The binder covers a largely helical surface of a bacterial ATP-binding protein, where exposed leucine, phenylalanine and isoleucine side chains lie among acidic residues and neighbouring loops.

Target sequence: MRLEDGREIQVKQLAKVDDSHALFNTHGMYYKEFPSDFSKVRAYTSYIIQYAPDLYKEVNLLEQQISEIVKNGIEHGNKMDPNKKIKVWFDFNKRAKVIVEDEGNGFPLMNEWNQFAIDRTICLVTQDFEHFADLIAWKGPESTEMDGGNALFAALEYWNGGFLYNQRGNRCVAVRYFPDNAEYRKYV

Starting minibinder, 64 residues: SSSYYLSRLFKRIERLLNEKELIRFLRRVAKRSKERGNVEAEEITRDVVRELFPDNPEAQEVIQ

The two are predicted to dock like this:
């Protein structure tokens, strides 16, 4: 987008939908189903990350980010319904790739969240820190006082190989490249 | 949780602001977070102020 001062900016931290993206291909991936038991999110995450090389587990960021996707499927997708499950595909050969599917209907405020992300990016680029301070955290109707309001921003930054939803919004694919991969782009 | 992300975001902003501007910004974030009931953002902001300004008790005021 173009700012009034003539600067052109690209807002990269947006929630994206692409039903036909090749990243949704699950061929050759490990697969596990988990009950929608919120108390076991750490255990489910631990099950998944045991397949990852030690290199990928440095500073515990991979575990935290997988945990957020699993938590989102259980808490927001399935509403912690004990009769619903999440489906997880995962693969750690040459990069981390995770697909999580819930039985829900996606993020109903995605367009509102994307507008929030645009407004926040403009404030940061223009160094409008007075207004940026008002946009420090997202709060929606499902937010609790324990939600920091930055989980989706953190995911969009961390999953440098892609972070996408299907059209229904109940399936999310996330890819992380690490420094040992030629596709690594977190490099300064 | 998003605690790691928010801390990293504040450290990136640190490179854009002088000390007085950064303190003012972080105090405003803490105040707005408290007004909105965002306990996590408020606590992270306080932790960042203590980390960056350990010898500045005036900067460590939670709400201006």
């Amino acid at each position: 987008m173009r700012l009034e001062d003539g600067r052109e900016i690209q807002v990269k931290q947006l929630a994206k939908v692409d039903d036909s993206h090749a990243l949704f291909n699950t061929h050759g991936m490990y697969y596990k189903e988990f009950p929608s038991d919120f108390s076991k999110v750490r255990a489910y995450t631990s099950y998944i990350i045991q397949y990852a090389p030690d290199l990928y587990k440095e500073v515990n960021l991979l575990e935290q980010q997988i945990s957020e996707i699993v938590k989102n499927g259980i808490e927001h997708g399935n509403k912690m319904d004990p009769n619903k499950k999440i489906k997880v595909w995962f693969d750690f050969n040459k990069r981390a790739k995770v697909i999580v599917e819930d039985e829900g209907n996606g993020f109903p405020l995605m367009n509102e969240w994307n507008q929030f992300a645009i407004d926040r990016t403009i404030c940061l680029v223009t160094q409008d820190f007075e207004h940026f301070a008002d946009l420090i955290a997202w709060k929606g109707p499902e937010s609790t006082e324990m939600d920091g309001g930055n989980a989706l921003f953190a995911a969009l930054e961390y999953w440098n190989g892609g972070f996408l939803y299907n059209q229904r919004g109940n399936r999310c694919v996330a890819v992380r490249y690490f420094p040992d991969n030629a596709e690594y782009r977190k490099y300064v | 949780s998003s605690s790691y992300y928010l801390s990293r975001l504040f450290k990136r902003i640190e490179r854009l602001l002088n000390e007085k501007e950064l303190i003012r910004f972080l105090r405003r974030v803490a105040k707005r977070s408290k007004e909105r009931g965002n306990v996590e953002a408020e606590e992270i902001t306080r932790d960042v102020v203590r980390e960056l300004f350990p010898d500045n008790p005036e900067a460590q005021e939670v709400i201006q």

The binder's first helix runs past target Leu61, Glu157, Phe132 and Phe129, its second faces target Glu130 and Asp134, and the following loop reaches target Gly148. Every edit is made in the binder, on the best design so far, called the template. All structures and binding effects here, however plausible, are predictions rather than measurements.

## Design 1: S1D, Y4F, R8Y, L16W

Binder Ser1 grazes target Glu68, Tyr4 rests on Leu61, Arg8 forms a salt bridge with Glu157, and Leu16 touches Phe129. Put simply, these edits are predicted to make the binder stick less tightly, so the template stays. Asp1 brings a negative charge near target Glu68, Phe4 leaves Leu61, and Tyr8 trades the salt bridge for a hydrogen bond and packing. Any of these could contribute.

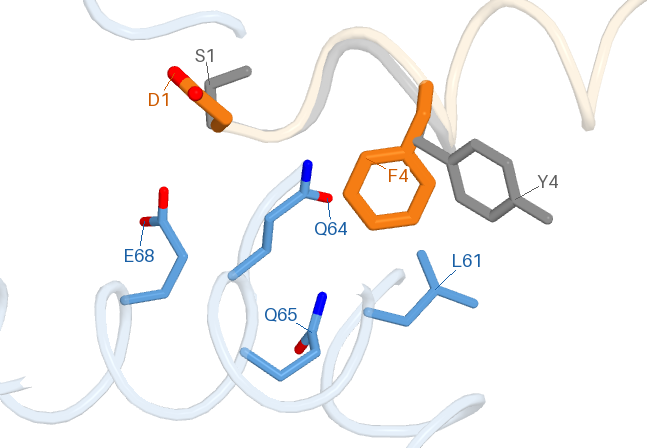
S1D and Y4F near target Leu61, Gln64 and Glu68, with old side chains gray, new ones orange and target residues blue. Only one of the repeated predictions is pictured each time, with dashes for its possible hydrogen bonds; a bond that most other predictions lack is treated as absent in the text.

## Design 2: S2R, L6S, N38E

Binder Ser2 touches target Asn150, Leu6 packs against Ile136, and Asn38 hydrogen-bonds to the Gly148 backbone. The edits seem to diminish predicted affinity sharply and are dropped. The binder has no reliable placement, so new contacts are unknown. Serine may offer target Ile136 too little hydrophobic surface, and glutamate lacks asparagine's side-chain hydrogen-bond donor.

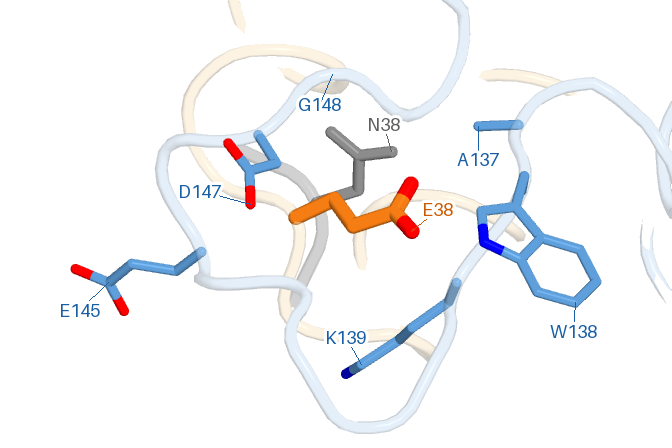
N38E, overlaid on the template's pose, near target Lys139, Asp147 and Gly148.

## Design 3: L6H, L9N, R28F, R36M

Binder Leu6 and Leu9 cover target Ile136 and Phe132, Arg28 engages Glu130 and Asp134, and Arg36 contacts Asp134 and Lys139. This set is worth a look, because it severely impairs predicted binding; the template stays. No dependable complex emerges. Making hydrophobic contacts polar while removing positive charges beside acids probably mismatches both surfaces.

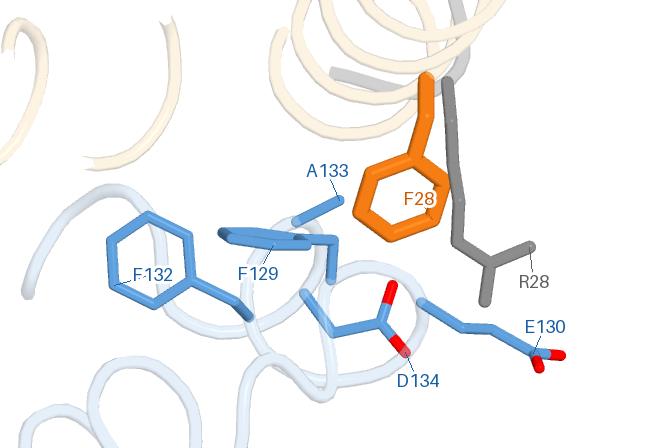
R28F, superimposed on the template's pose, beside target Glu130, Ala133 and Asp134.

## Design 4: R28F, R32K, R36H, N38R

Binder Arg28, Arg32 and Arg36 all contact target Asp134, and Asn38 bonds to Gly148. In short, the edited binder is expected to hold less tightly and is set aside. Lys32 keeps its salt bridge, but Phe28 and His36 lose target Asp134. Arg38 gains backbone hydrogen bonds while approaching the like charge of target Lys139, so poorer charge matching may outweigh the additions.

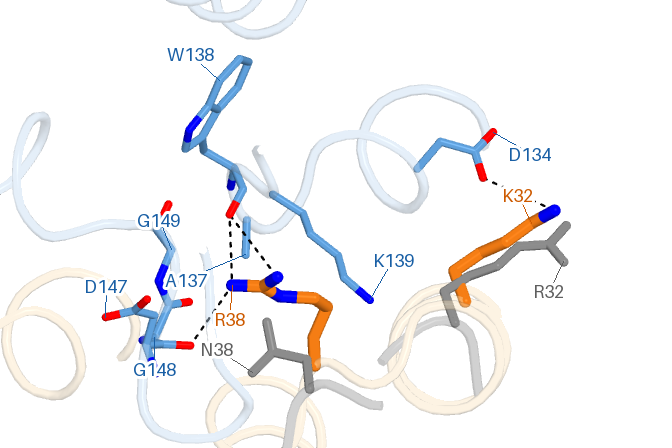
N38R and R32K near target Asp134, Trp138, Lys139 and Gly148.

## Design 5: Y5F, R32H, A41V

Binder Tyr5 hydrogen-bonds to target Arg120 and packs against Asn150, Phe153, Ala154 and Glu157. Arg32 pairs with target Asp134, while Ala41 has no stable partner. These edits appear to enhance computed affinity, and this design becomes the template. Phe5 keeps the packing without the hydroxyl, His32 bonds to the target's Asp134 backbone, and Val41 reaches Ile136. Added hydrophobic contact may help, though no edit can be credited alone.

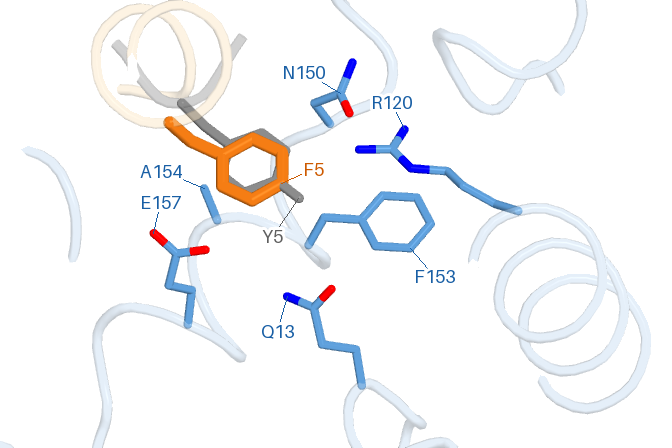
Y5F among target Arg120, Phe153, Ala154 and Glu157.

## Design 6: F10L, T45H

Binder Phe10 leans on target Ile136, and Thr45 makes no lasting contact. The pair deserves a look, because it improves predicted binding, and both edits carry forward. Leu10 only brushes target Ile136, His45 gains no partner, and some packing elsewhere disappears. The contacts do not explain this gain.

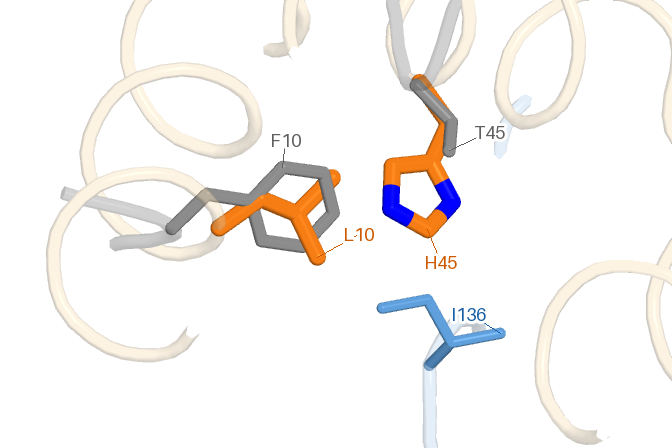
F10L and T45H, shown with target Ile136.

## Design 7: L9Q, G37R, V41F

Binder Leu9 packs against target Leu124 and Phe132, Gly37 skims Glu145, and Val41 touches Ile136. Put simply, the edits make the modelled binder stick far less tightly, and none is kept. Arg37 gains a salt bridge to target Glu145 and Phe41 still meets Ile136, but Gln9 loses Phe132. A new charge pair apparently cannot offset a polar side chain in this hydrophobic patch.

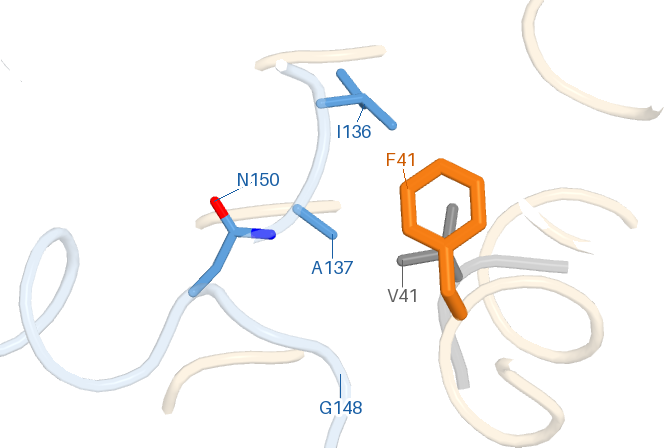
V41F beside target Ile136, Gly148 and Asn150.

## Design 8: Y4L, L9M, L10W

Binder Tyr4 sits on target Leu61, Leu9 on Leu124 and Phe132, and Leu10 at the edge of Ile136. The trio seems to cut predicted affinity steeply, leaving the template unchanged. The binder's position becomes uncertain. All the replacements are hydrophobic, which suggests that shape also matters; tryptophan, for instance, is much bulkier than leucine.

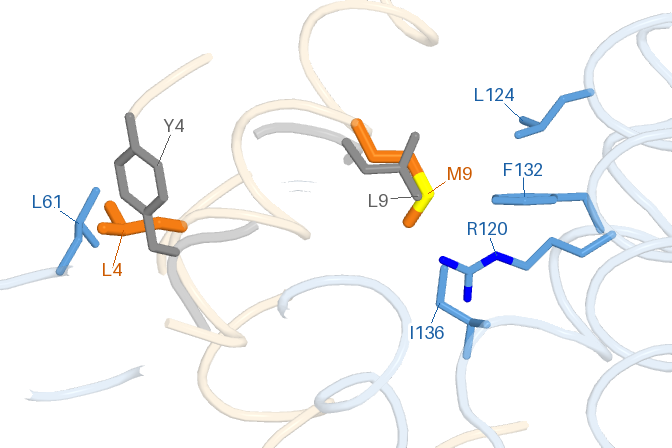
L9M and Y4L with target Leu61, Leu124 and Phe132.

## Design 9: R28Q, R36P

Binder Arg28 bonds to the backbone of target Glu130 and forms a salt bridge with Asp134, while Arg36 grazes Ala137 and Lys139. These edits merit attention, because they greatly impair computed binding; both are discarded. Gln28 hydrogen-bonds to target Asp134 but loses the charge pairing and Glu130. Pro36 has no steady contact and, lacking a backbone NH, may disturb the second helix.

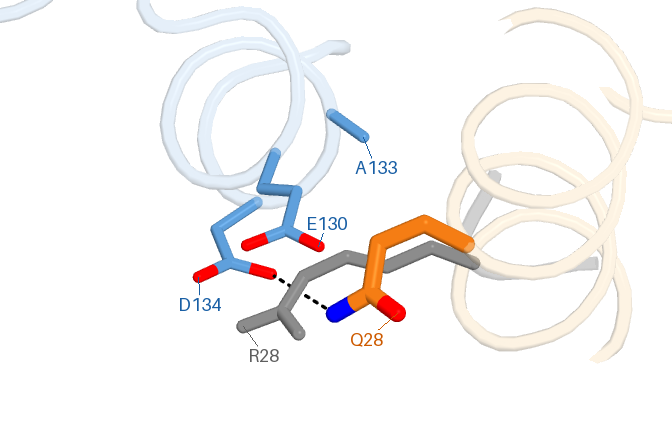
R28Q facing target Glu130, Ala133 and Asp134.

## Design 10: Y4W, R24K, N38P

Binder Tyr4 touches target Leu61, Arg24 pairs with Glu130, and Asn38 bonds to Gly148. Simply put, this binder is predicted to stick much less tightly, so the template stands. No trustworthy arrangement is found. Lysine preserves the charge, but tryptophan adds bulk, and proline removes a hydrogen-bonding side chain while constraining the loop. The cause remains unresolved.

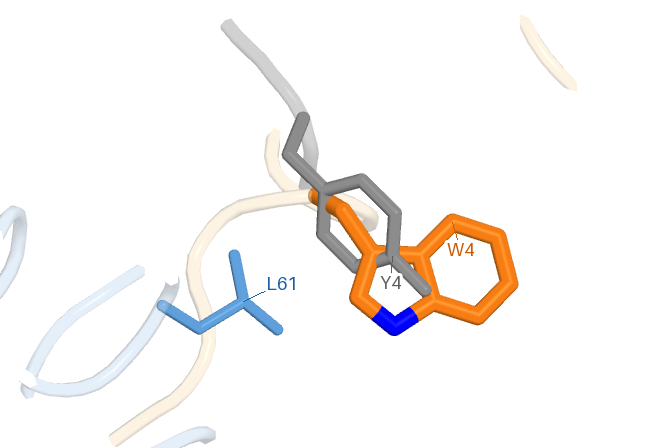
Y4W, placed on the template's pose, next to target Leu61.

## Design 11: S33N, E40K, V41N

Binder Ser33 grazes target Ile136, Val41 packs against it, and Glu40 touches Gly148. The edits seem to diminish expected affinity considerably and are not retained. Lys40 contacts the target loop from Glu145 to Asp147, and Asn41 leaves Ile136 to bond with Gly148, which loses its bond to binder Asn38. Exchanging hydrophobic cover for rearranged polar contacts is a plausible cost.

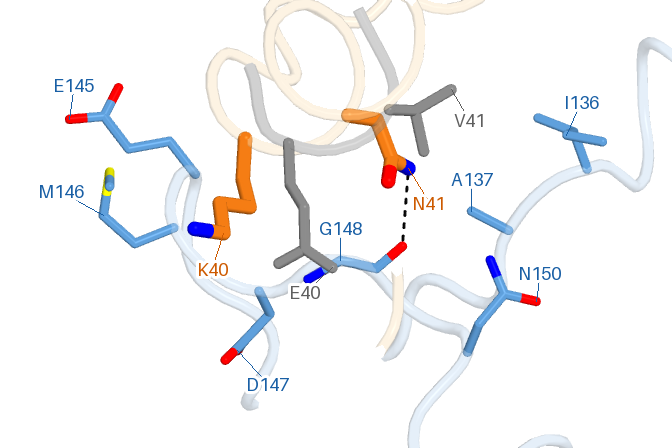
E40K and V41N near target Ile136, Glu145, Asp147 and Gly148.

## Design 12: L6N, R24Y

Binder Leu6 lies against target Ile136 and Asn150, and Arg24 forms a salt bridge with Glu130. This pair is instructive, because it badly impairs predicted binding; the template stays. The complex is too uncertain to reveal contacts. Losing either leucine's fit or arginine's charge pairing could be responsible.

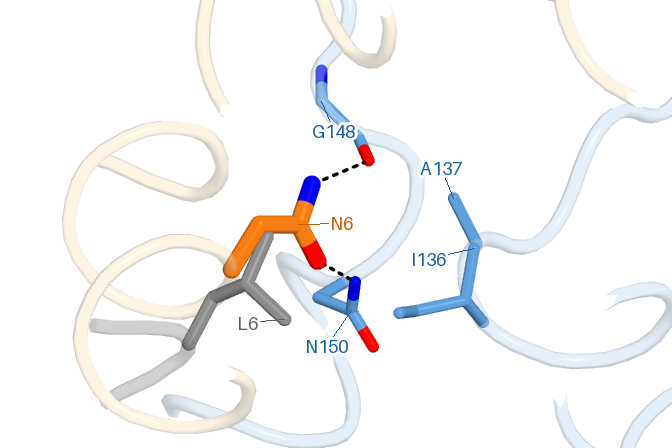
L6N near target Ile136, Gly148 and Asn150.

## Design 13: E14M, L16K, E19Q, E21Q

Binder Leu16 touches target Phe129, while Glu14, Glu19 and Glu21 make no steady contact. Put simply, these edits are predicted to make the binder stick more tightly, and all enter the template. Lys16 still packs on target Phe129, and the other new residues remain unengaged. Elsewhere, binder Ser1 bonds to target Gln64, and Leu10 and Val29 pack against Ile136. The binder's more positive charge may suit this acidic surface.

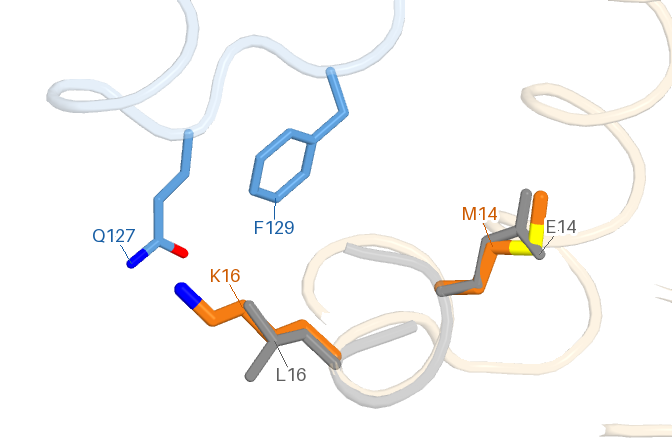
L16K and E14M, shown with target Gln127 and Phe129.

## Design 14: I13F, R24H, R28Y, R36Y

Binder Ile13 nestles among target Leu124, Phe129 and Phe132. Arg24 and Arg28 pair with target Glu130 and Asp134, and Arg36 contacts Ala137 and Lys139. The edits appear to reduce modelled affinity greatly and are dropped. Phe13 keeps the same neighbours, but His24 and Tyr28 replace salt bridges with hydrogen bonds. The lost positive charge is a likely contributor.

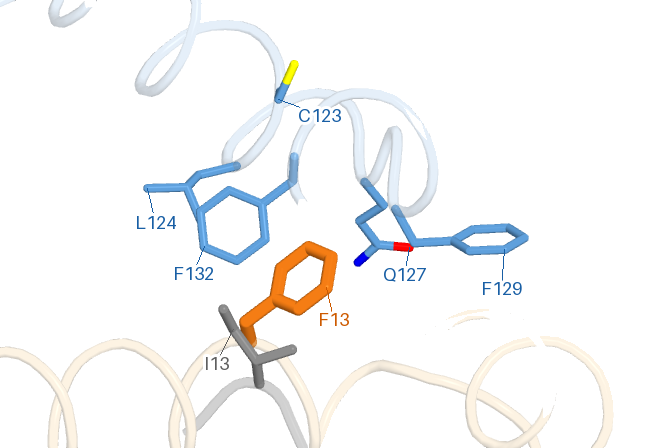
I13F among target Leu124, Phe129 and Phe132.

## Design 15: F5M, R8W, K16M, R28Q

Binder Phe5 packs against target Ala154, Glu157 and Tyr158, Lys16 touches Phe129, and Arg8 and Arg28 pair with Glu157 and Asp134. The combination is worth a look, because it strongly impairs predicted binding; the template is kept. Met5 loses target Tyr158, Trp8 has no stable partner, and Gln28 cannot form a salt bridge. Met16 adds target Gln127, apparently too little to compensate.

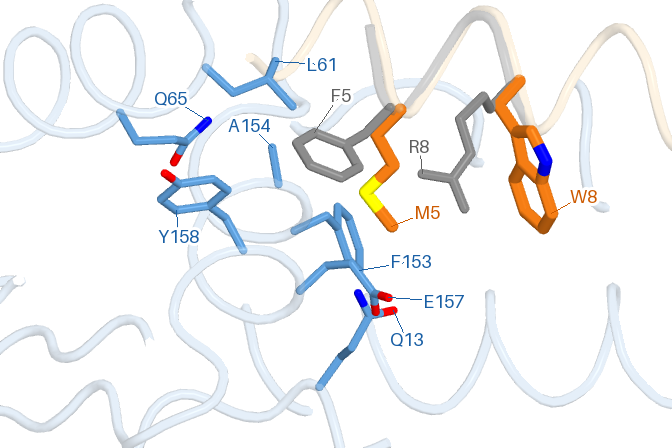
F5M and R8W near target Ala154, Glu157 and Tyr158.

## Design 16: F5Y, V29I, R36K

Binder Phe5 lies against target Ala154, Glu157 and Tyr158, Val29 covers Ala133 and Ile136, and Arg36 bonds to the Ala137 backbone. In plain terms, the edited binder is expected to stick less tightly and is set aside. Tyr5 hydrogen-bonds to target Gln13 and Arg120 but leaves Tyr158, Ile29 loses Ile136, and Lys36 only skims Lys139. The new bonds may not repay the contacts lost.

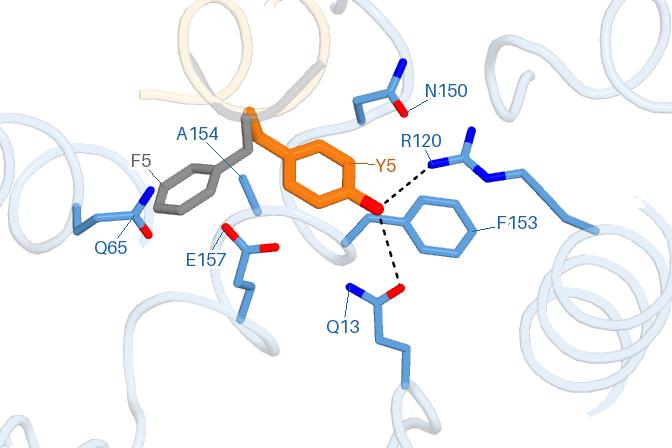
F5Y among target Gln13, Arg120, Phe153 and Glu157.

## Design 17: S2V, L9I, I13E

Binder Ser2 touches target Asn150, while Leu9 and Ile13 share Leu124 and Phe132, with Ile13 also reaching Phe129. The edits seem to diminish computed affinity sharply, so the template remains. Val2 adds target Ala151, but Ile9 loses Leu124 and Glu13 loses both phenylalanines. A charged side chain probably suits this hydrophobic patch poorly.

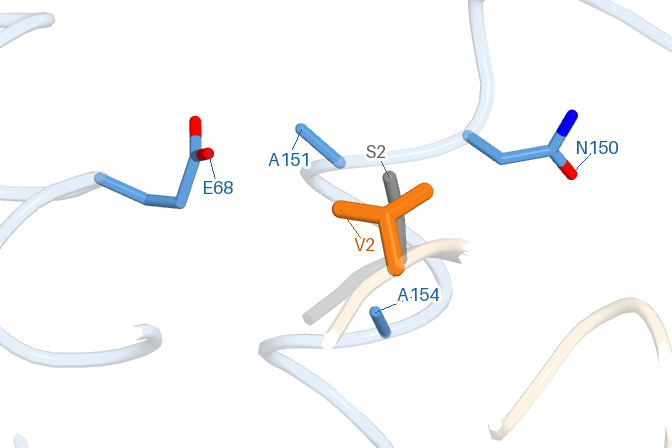
S2V beside target Asn150, Ala151 and Ala154.

## Design 18: L6M, R8K, L17F, R28Y

Binder Leu6 touches target Ile136 and Asn150, Leu17 meets Phe129, and Arg8 and Arg28 pair with Glu157 and Asp134. This set bears examining, because it heavily impairs predicted binding and is not carried forward. The binder has no convincing placement. Losing Arg28's charge may contribute, but the more conservative edits cannot be cleared.

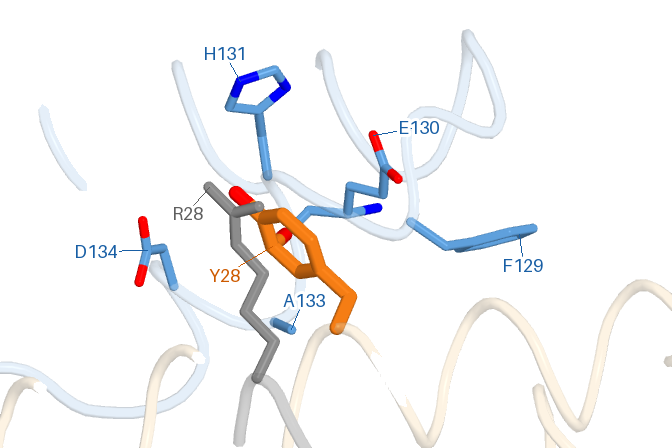
R28Y near target Glu130, Ala133 and Asp134.

## What the target favors

Design 13 is the best overall, with a confidently modelled interface and far better predicted binding than the start. It carries Y5F, F10L, E14M, L16K, E19Q, E21Q, R32H, A41V and T45H.

Final sequence: SSSYFLSRLLKRIMRKLNQKQLIRFLRRVAKHSKERGNVEVEEIHRDVVRELFPDNPEAQEVIQ

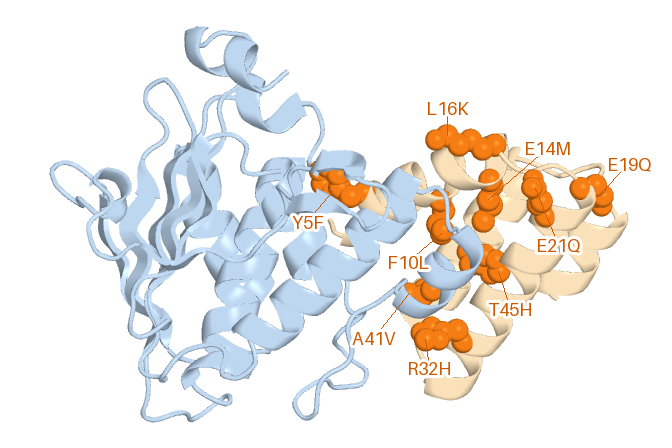
The final complex, with the target pale blue, the binder pale orange and side chains that differ from the start as orange spheres.

Because edits always come in groups, preferences at single positions are inferences. The predictions favor a closely fitted hydrophobic centre: binder Leu9, Ile13, Leu17 and Phe25 over the patch formed by target Leu124, Phe129 and Phe132, and binder Leu6, Leu10, Val29 and Val41 around target Ile136. Nearby, they favor binder Tyr4 on target Leu61 and Phe5 against Ala154, Glu157 and Tyr158.

Around that centre, the favored designs keep arginines at binder positions 8, 24 and 28, paired with target Glu157, Glu130 and Asp134. Binder His32, Arg36 and Asn38 supply hydrogen bonds to the target backbone, and fewer acidic residues outside the interface may help.

The predictions argue against polar residues at binder positions 6, 9, 13 and 41, replacing those arginines, and proline at 36 or 38. Even designs with conservative swaps at Leu6 or Leu9 fare poorly, and an extra hydrogen bond seldom appears to repay lost packing or a lost salt bridge.